# Redesigning a minibinder against an archaeal (2Fe-2S)-binding protein

The target was a (2Fe-2S)-binding protein from Archaea.

Target sequence: MIEVHFLNDKKTVKAKEGDSIEALAREVDSSLPFGCRNGLCGTCLVTVEEGEENLSPIAPHESRTLATCGSKEKQRLACQCRIQKGMVKIKWG

Starting binder sequence: GKSYDVENITMKELASISDKEMFKLIIDFYKEKGVPLPTYKPKELEKIFSEIFGRPPDLNNPKERHAFFLYFINLAILLNQ

Predicted starting complex, target first:
């Protein structure tokens, strides 16, 4: 079973391989903020508390934006993430 | 005045400068990179981001100010490649 835990909302959604985190957040009416949705503005920055290995790889443009955000380890731009297997737990803010 | 490394400017540093200075940093960065902006007018830049963001950015909110700034800086970097 594939699932995403939106920790700030205390919501969990069942997912399928390759589902976008943004689409799942919309499905559960998550408070996770989205901005440009192109991996440029940093609005959707999340910390992956668990299951980072279950997310799609970081593309070069996301990596550059994470650097300009002053990101720390285990942070991603949720608008650029797909869940591929297992479970992931994310928080923001 | 103080000079900023716009590719590494922090949310705190960005919150400490005026809107006028922030817009100048964006415009100067595009000119330095040789990347065209569709407009140099601050209100029109806000409108461009508002359409992408889905609502007008609150530039007094440090997180939204940072998102606005980063969008344009990272766009210039992407287009310069």
């Amino acid at each position: 079973m594939i699932e995403v835990h939106f920790l700030n909302d205390k919501k969990t959604v069942k997912a399928k391989e390759g589902d976008s985190i943004e689409a799942l957040a919309r499905e559960v009416d998550s408070s996770l903020p989205f901005g440009c949705r192109n991996g440029l503005c940093g609005t959707c920055l999340v910390t992956v508390e668990e299951g980072e290995e279950n997310l799609s790889p970081i593309a070069p443009h996301e990596s550059r934006t994470l650097a300009t955000c002053g990101s720390k380890e285990k942070q991603r731009l949720a608008c650029q993430c797909r869940i591929q297997k297992g479970m992931v737990k994310i928080k923001w803010g | 005045g103080k000079s900023y490394d716009v590719e590494n400017i922090t949310m705190k540093e960005l919150a400490s400068i005026s809107d006028k200075e922030m817009f100048k940093l964006i415009i100067d960065f595009y000119k330095e990179k040789g990347v065209p902006l569709p407009t140099y007018k601050p209100k029109e830049l806000e409108k461009i981001f508002s359409e992408i963001f889905g609502r007008p950015p609150d530039l007094n909110n440090p997180k939204e100010r940072h998102a606005f700034f980063l969008y344009f800086i990272n766009l210039a970097i992407l287009l310069n490649q």

All structures here were computed, and every verdict on binding came from a prediction about the interface, not from a measurement.

## Trial 1: His66→Trp

His66, on the binder's fourth helix, only grazed the target's Thr68. With tryptophan in its place, the design ranked far worse and could not be placed reliably on the target. The broad, rigid indole ring may have been hard to fit beside the target's helix. The starting design remained the current lead.

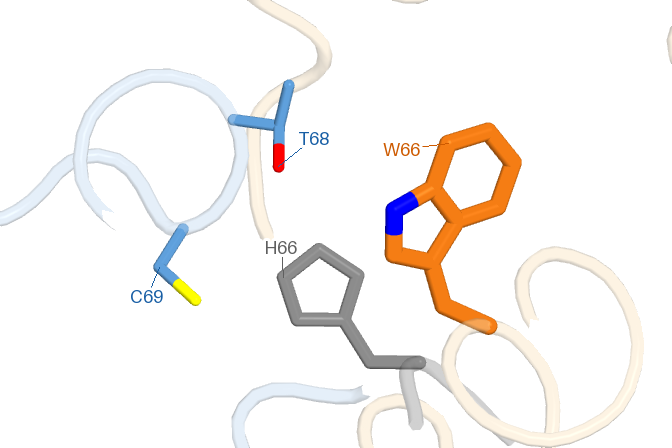
His66→Trp overlaid on the earlier pose near the target's Thr68 and Cys69, with the old side chain gray, the new one orange and target residues blue. Dashes in these pictures mark polar contacts in a single prediction; the discussion ignores those that don't recur across predictions.

## Trial 2: Tyr71→Phe

Also on the fourth helix, the binder's Tyr71 lay against the target's loop residues Cys36, Leu40 and Cys41. Replacing it with phenylalanine was predicted to improve binding, and this variant became the current lead.

Phe71 kept the same partners. The two side chains differ only by a hydroxyl, a group that is costly to bury without a hydrogen bond. A plain aromatic ring probably suited this largely nonpolar patch better.

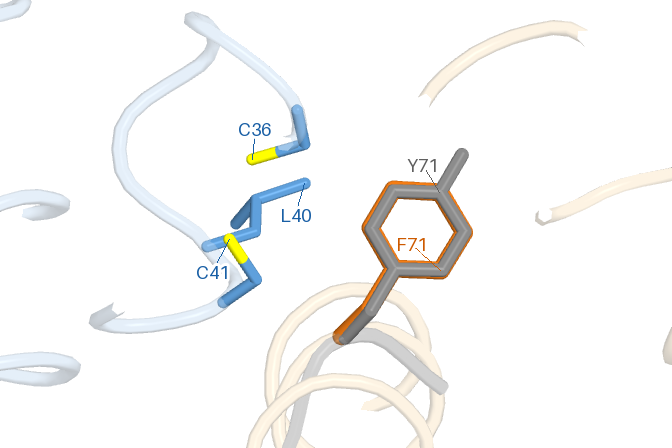
Tyr71→Phe beside the target's Cys36, Leu40 and Cys41.

## Trial 3: Glu7→Tyr/Ala67→Phe/Phe71→Val/Gln81→Arg

Among the binder's loop residues, Glu7 brushed the target's Thr68 and Gln81 hydrogen-bonded to its Arg64. On the fourth helix, Ala67 sat against the target's Cys41, and Phe71 covered Cys36, Leu40 and Cys41.

Predicted affinity dropped sharply, and no dependable bound structure emerged. The set enlarged a small contact residue, shrank a large one and put a positive charge where the target offered an arginine. Any of these could have hurt.

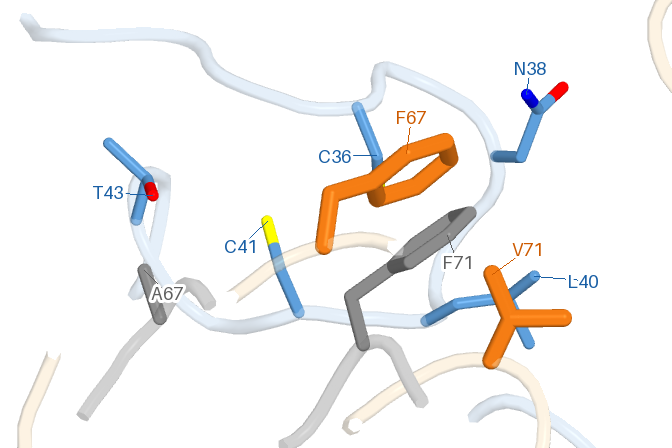
Phe71→Val and Ala67→Phe with the target's Cys36, Asn38, Leu40, Cys41 and Thr43.

## Trial 4: Glu7→Asn

This replacement removed the charge from binder loop position 7, where glutamate made glancing contact with the target's Thr68. The modelled interaction was essentially unchanged, so the current lead stayed.

Asn7 reached Thr68 just as faintly, while the binder's Asn74 lost its close packing against that threonine. The charge at position 7 appeared to matter little.

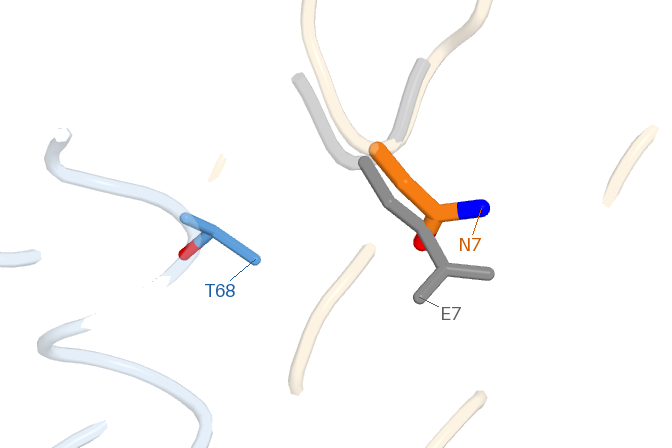
Glu7→Asn near the target's Thr68.

## Trial 5: Phe53→Leu/His66→Asn/Phe71→Ile/Leu75→Lys

Phe53, on the binder's third helix, rested on the target's Gly35. On the fourth helix, His66 skimmed the target's Thr68, Phe71 met its Cys36, Leu40 and Cys41, and Leu75 leaned on its Leu40.

The combination ranked much worse, with no trustworthy position on the target. Losing aromatic rings and bringing a charge up to a leucine plausibly disrupted the nonpolar contact, though the individual effects could not be separated.

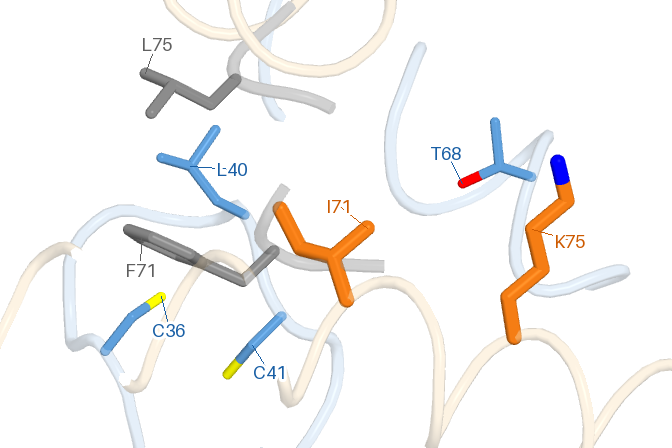
Phe71→Ile and Leu75→Lys with the target's Cys36, Leu40, Cys41 and Thr68.

## Trial 6: Asn74→Gln

From the binder's fourth helix, Asn74 hydrogen-bonded to the backbone of the target's Leu40 and to Thr68, and nestled against Leu40, Thr65 and Thr68. Glutamine here was predicted to impair binding severely, leaving the binding mode uncertain.

Glutamine carries the same amide on a chain one carbon longer. Asparagine's reach probably matched the gap between the target's loop and helix, so the extra length would have pushed the amide out of register.

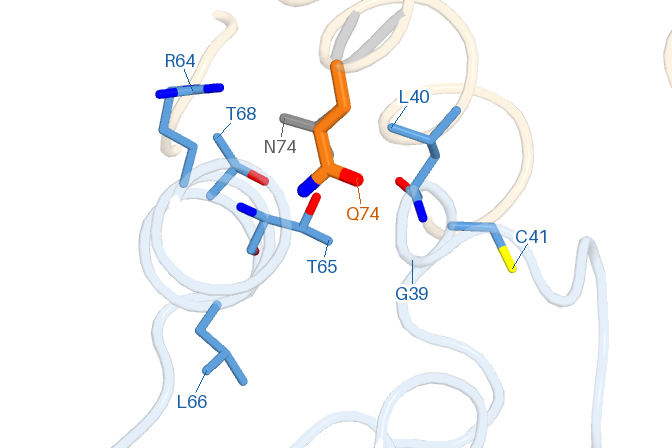
Asn74→Gln overlaid on the earlier pose among target residues including Leu40, Thr65 and Thr68.

## Trial 7: Leu75→Tyr

Leu75, on the binder's fourth helix, made a hydrophobic contact with the target's Leu40. The modelled interaction became much weaker with tyrosine, and the complex could not be predicted with confidence. A longer, flatter side chain with a polar tip may have fitted poorly where one leucine had met another.

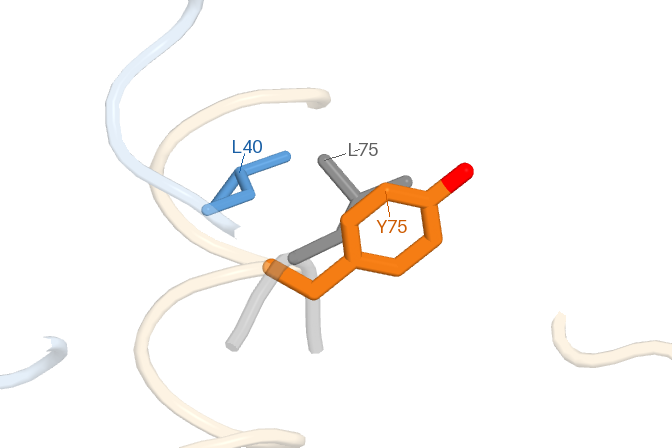
Leu75→Tyr next to the target's Leu40.

## Trial 8: Ala67→Val/Asn74→Ile/Ile77→Asp/Leu78→Tyr

These positions all lay on the binder's fourth helix. Ala67 touched the target's Cys41, and Asn74 hydrogen-bonded to its Leu40 backbone and Thr68. Ile77 lightly contacted the target's Arg64, as Leu78 did its Leu40, His61 and Arg64.

The variant ranked far below the current lead and had no convincing docked arrangement. Isoleucine cannot make the side-chain hydrogen bonds of Asn74, which made it a likely contributor, but the other replacements may have mattered too.

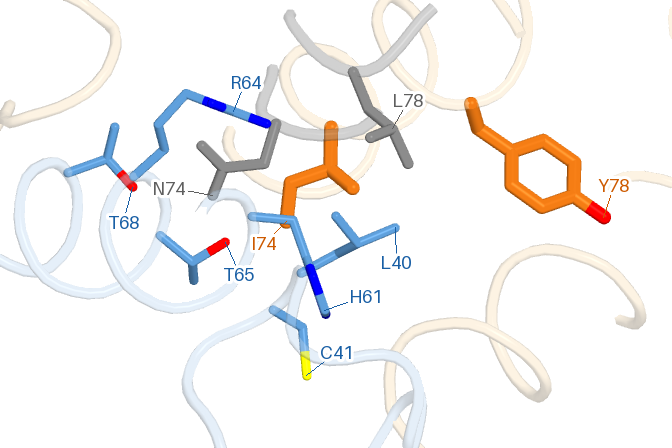
Asn74→Ile and Leu78→Tyr overlaid on the earlier pose with the target's Leu40, His61, Arg64, Thr65 and Thr68.

## Trial 9: Ala67→Met

The methyl group of the binder's Ala67 sat directly against the target's Cys41. Methionine brought a steep decrease in predicted affinity, and the binder's placement became unreliable. Since methionine is both nonpolar and flexible, the likeliest explanation was a lack of room.

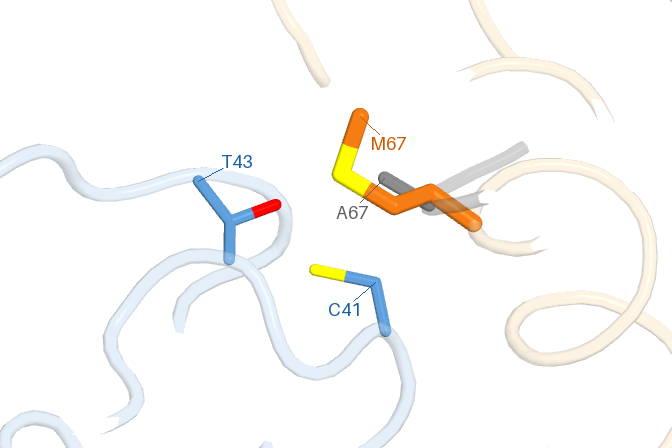
Ala67→Met by the target's Cys41 and Thr43.

## Trial 10: Ala67→Arg

Here the same binder alanine, facing the target's Cys41, gave way to a long, positively charged side chain. This also ranked far worse, without a credible bound model. Charge may have added a penalty, but size was what arginine shared with methionine, suggesting that the helix approached the target closely here.

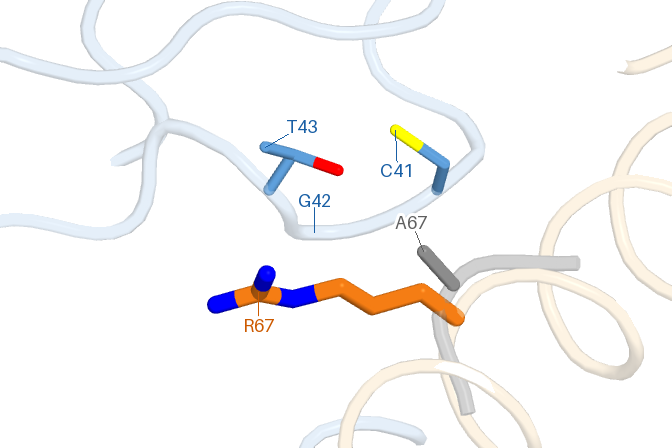
Ala67→Arg by the target's Cys41, Gly42 and Thr43.

## Trial 11: Phe71→Ile

The binder's Phe71 spanned the target's Cys36, Leu40 and Cys41. Isoleucine, now tried alone, was predicted to impair binding greatly.

Ile71 still reached those residues, and the binder's Phe53 even gained contact with Cys41, so the identity of the partners did not explain the loss. Shape probably did: a smaller, branched side chain cannot cover a surface as a flat ring does. Being hydrophobic seemed not to be enough.

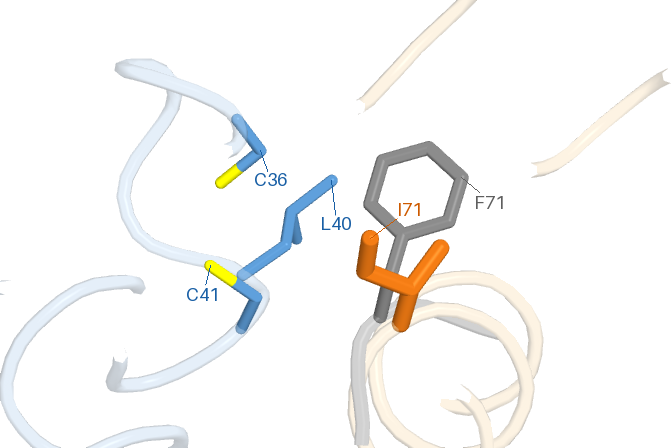
Phe71→Ile against the target's Cys36, Leu40 and Cys41.

## Trial 12: Glu46→Tyr

Glu46, on the binder's third helix, had no consistent contact with the target. With tyrosine there, the modelled interaction grew stronger, and the variant took over as the current lead.

Tyr46 did not engage the target either, although Phe53, further along the same helix, now met the target's Thr43. A subtle shift of the helix was possible, but the contacts offered no direct explanation.

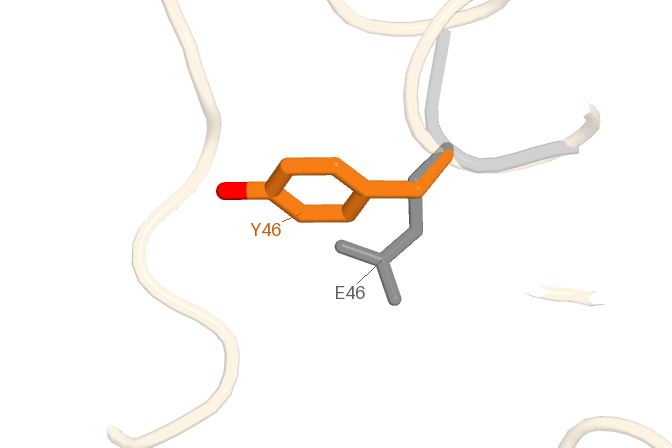
Glu46→Tyr, with no target residue near enough to be drawn.

## Trial 13: Ile52→Pro

Ile52, on the binder's third helix, rested against the target's Cys36. Proline decreased the predicted affinity.

Pro52 kept that contact and added a backbone hydrogen bond to the target's Arg37. However, the binder's Phe53 lost the target's Thr43, and its Leu70 lost Thr68. Proline tends to distort helices, and the resulting shift may have cost more than the new bond returned.

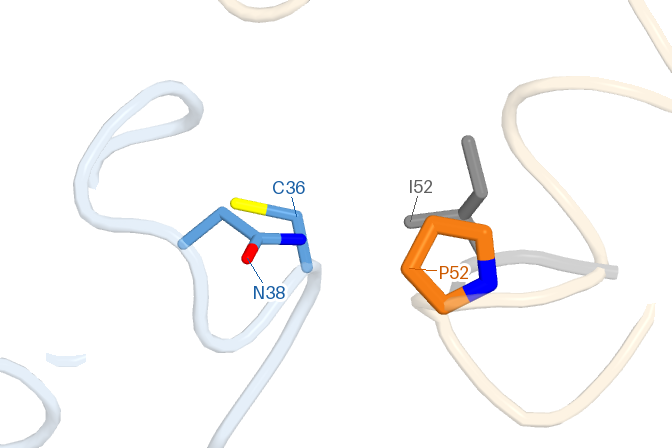
Ile52→Pro near the target's Cys36 and Asn38.

## Trial 14: Leu78→Ala

Toward the end of the binder's fourth helix, Leu78 made only light contact with the target's Leu40, His61 and Arg64. Trimming it to alanine made the modelled interaction far weaker.

Ala78 had no lasting contact with the target, and the hydrogen bond from the binder's Gln81 to the target's Arg64 disappeared. Leucine may have sheltered the edge of the interface or steadied the helix end, doing more than its faint contacts suggested.

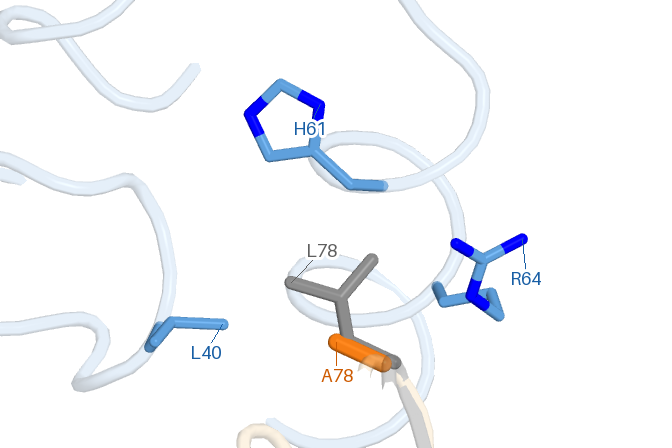
Leu78→Ala with the target's Leu40, His61 and Arg64.

## Trial 15: Pro36→Leu/Glu64→Asp/His66→Arg/Ile77→Leu

The binder's Pro36, in a loop, and Glu64, on the fourth helix, made no regular contact with the target. His66 grazed the target's Thr68, and Ile77 its Arg64. Together the replacements ranked better and were all carried into a new current lead.

Arg66 hydrogen-bonded to the backbone of the target's Cys69. The binder's Leu36 and Asp64 stayed clear of the target, and Leu77 still brushed its Arg64. Elsewhere, Phe53 traded the target's Thr43 for Cys36 and Cys41, Ala67 eased away from Cys41, and Gln81 lost its bond to Arg64.

Unlike the rigid tryptophan tried earlier, arginine can bend to offer a hydrogen bond to a backbone carbonyl. That may have helped, but no replacement in this set was tested alone.

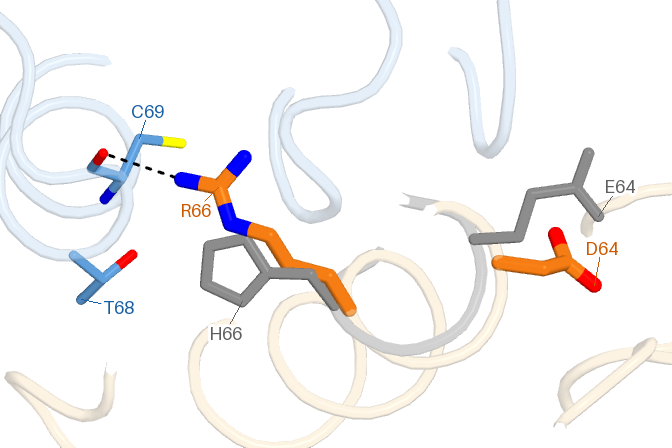
His66→Arg and Glu64→Asp with the target's Thr68 and Cys69.

## Trial 16: Lys41→Ser/Ile52→Pro/Phe71→Tyr/Leu77→Ile

The binder's loop residue Lys41 stood apart from the target. Ile52 touched the target's Cys36, Phe71 covered its Cys36, Leu40 and Cys41, and Leu77 skimmed its Arg64. This set was predicted to impair binding.

Ser41 remained out of contact, Tyr71 kept the ring's partners, and Ile77 grazed the target's Arg64 and Thr68. Pro52 again formed a backbone bond to the target's Arg37. The binder's Ala67 regained the target's Cys41, while Phe53 lost both cysteines. Pro52 and Tyr71 had each been the poorer choice in single comparisons, so both plausibly contributed.

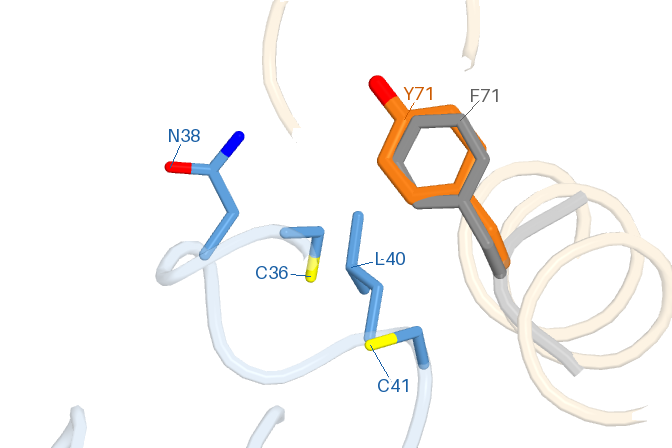
Phe71→Tyr beside the target's Cys36, Asn38, Leu40 and Cys41.

## Trial 17: Leu70→Gln

In the current lead, Leu70 on the binder's fourth helix pressed against the target's Cys41. Predicted affinity fell a long way with glutamine.

Gln70 kept Cys41, met the target's Thr68 and hydrogen-bonded to that residue, including its backbone. The binder's Ala67 returned to Cys41, but Phe53 lost the target's Cys36 and Cys41. The new bonds apparently did not repay the cost of taking a polar group out of water and giving up nonpolar contact.

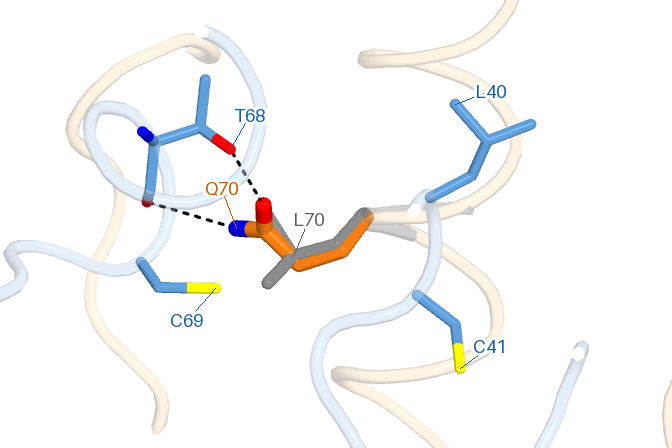
Leu70→Gln among the target's Leu40, Cys41, Thr68 and Cys69.

## Trial 18: Ala67→Asn

By now the binder's Ala67 only brushed the target's Cys41 and Thr43. The asparagine variant ranked much worse, and its position on the target was left unresolved. Nonpolar, charged and neutral polar replacements had all fared badly here, which pointed to a space too tight for much more than a methyl group.

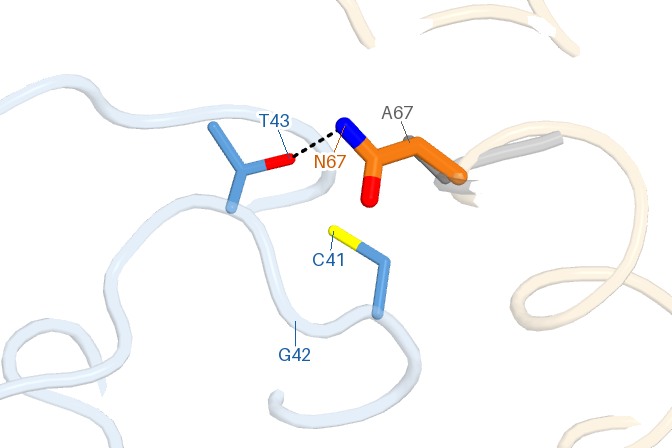
Ala67→Asn by the target's Cys41, Gly42 and Thr43.

## Trial 19: Leu70→Glu

This replacement put a negative charge where the binder's Leu70 met the target's Cys41. The modelled interaction weakened drastically, and no reliable complex was obtained. A carboxylate is even harder to bury than an amide, so this agreed with the glutamine result: the position seemed to need a nonpolar side chain.

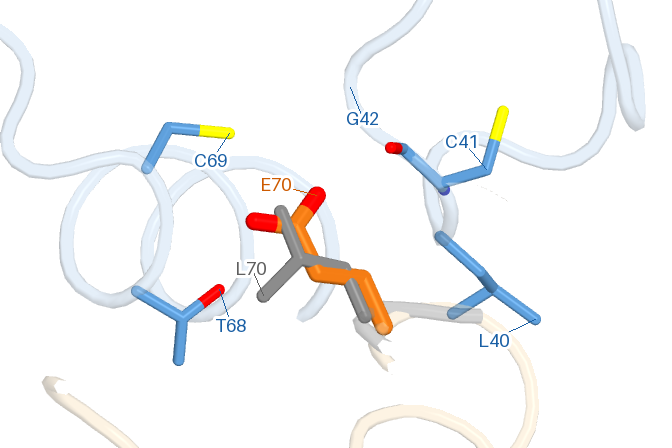
Leu70→Glu overlaid on the earlier pose near the target's Leu40, Cys41, Gly42, Thr68 and Cys69.

## The best design

The lead from trial 15 was the best overall, carrying Pro36→Leu/Glu46→Tyr/Glu64→Asp/His66→Arg/Tyr71→Phe/Ile77→Leu. It ranked far better than the starting design, and its interface was predicted with confidence.

Final binder sequence: GKSYDVENITMKELASISDKEMFKLIIDFYKEKGVLLPTYKPKELYKIFSEIFGRPPDLNNPKDRRAFFLFFINLALLLNQ

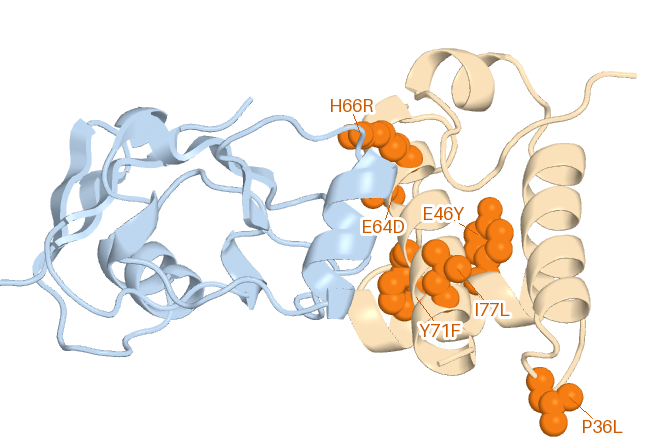
The final complex, with the target pale blue, the binder pale orange and side chains that differ from the start as orange spheres.

## What this target wants from a binder

The predictions favored a nonpolar surface over the target's Gly35, Cys36, Leu40 and Cys41, supplied by the binder's Ile52, Phe53, Leu70, Phe71 and Leu75. Position 71 did best with an aromatic ring lacking a hydroxyl, positions 70 and 75 with leucine, and position 67 with a side chain as small as alanine. Leucine at 78 was worth keeping despite its light contacts.

Polar groups were favored where they fitted precisely. The binder's Asn74 bridged the target's Leu40 backbone and Thr68, and even glutamine could not substitute. Arg66, reaching the target's Cys69 backbone, belonged to the best design, though its own contribution was not isolated. Tyr46 was also favored, without touching the target.

The predictions argued against tryptophan at binder position 66, larger residues at 67, polar or charged ones at 70, isoleucine at 71, tyrosine at 75, alanine at 78 and proline at 52. As Pro52 and Gln70 showed, a new hydrogen bond did not guarantee better predicted binding when the surrounding packing suffered.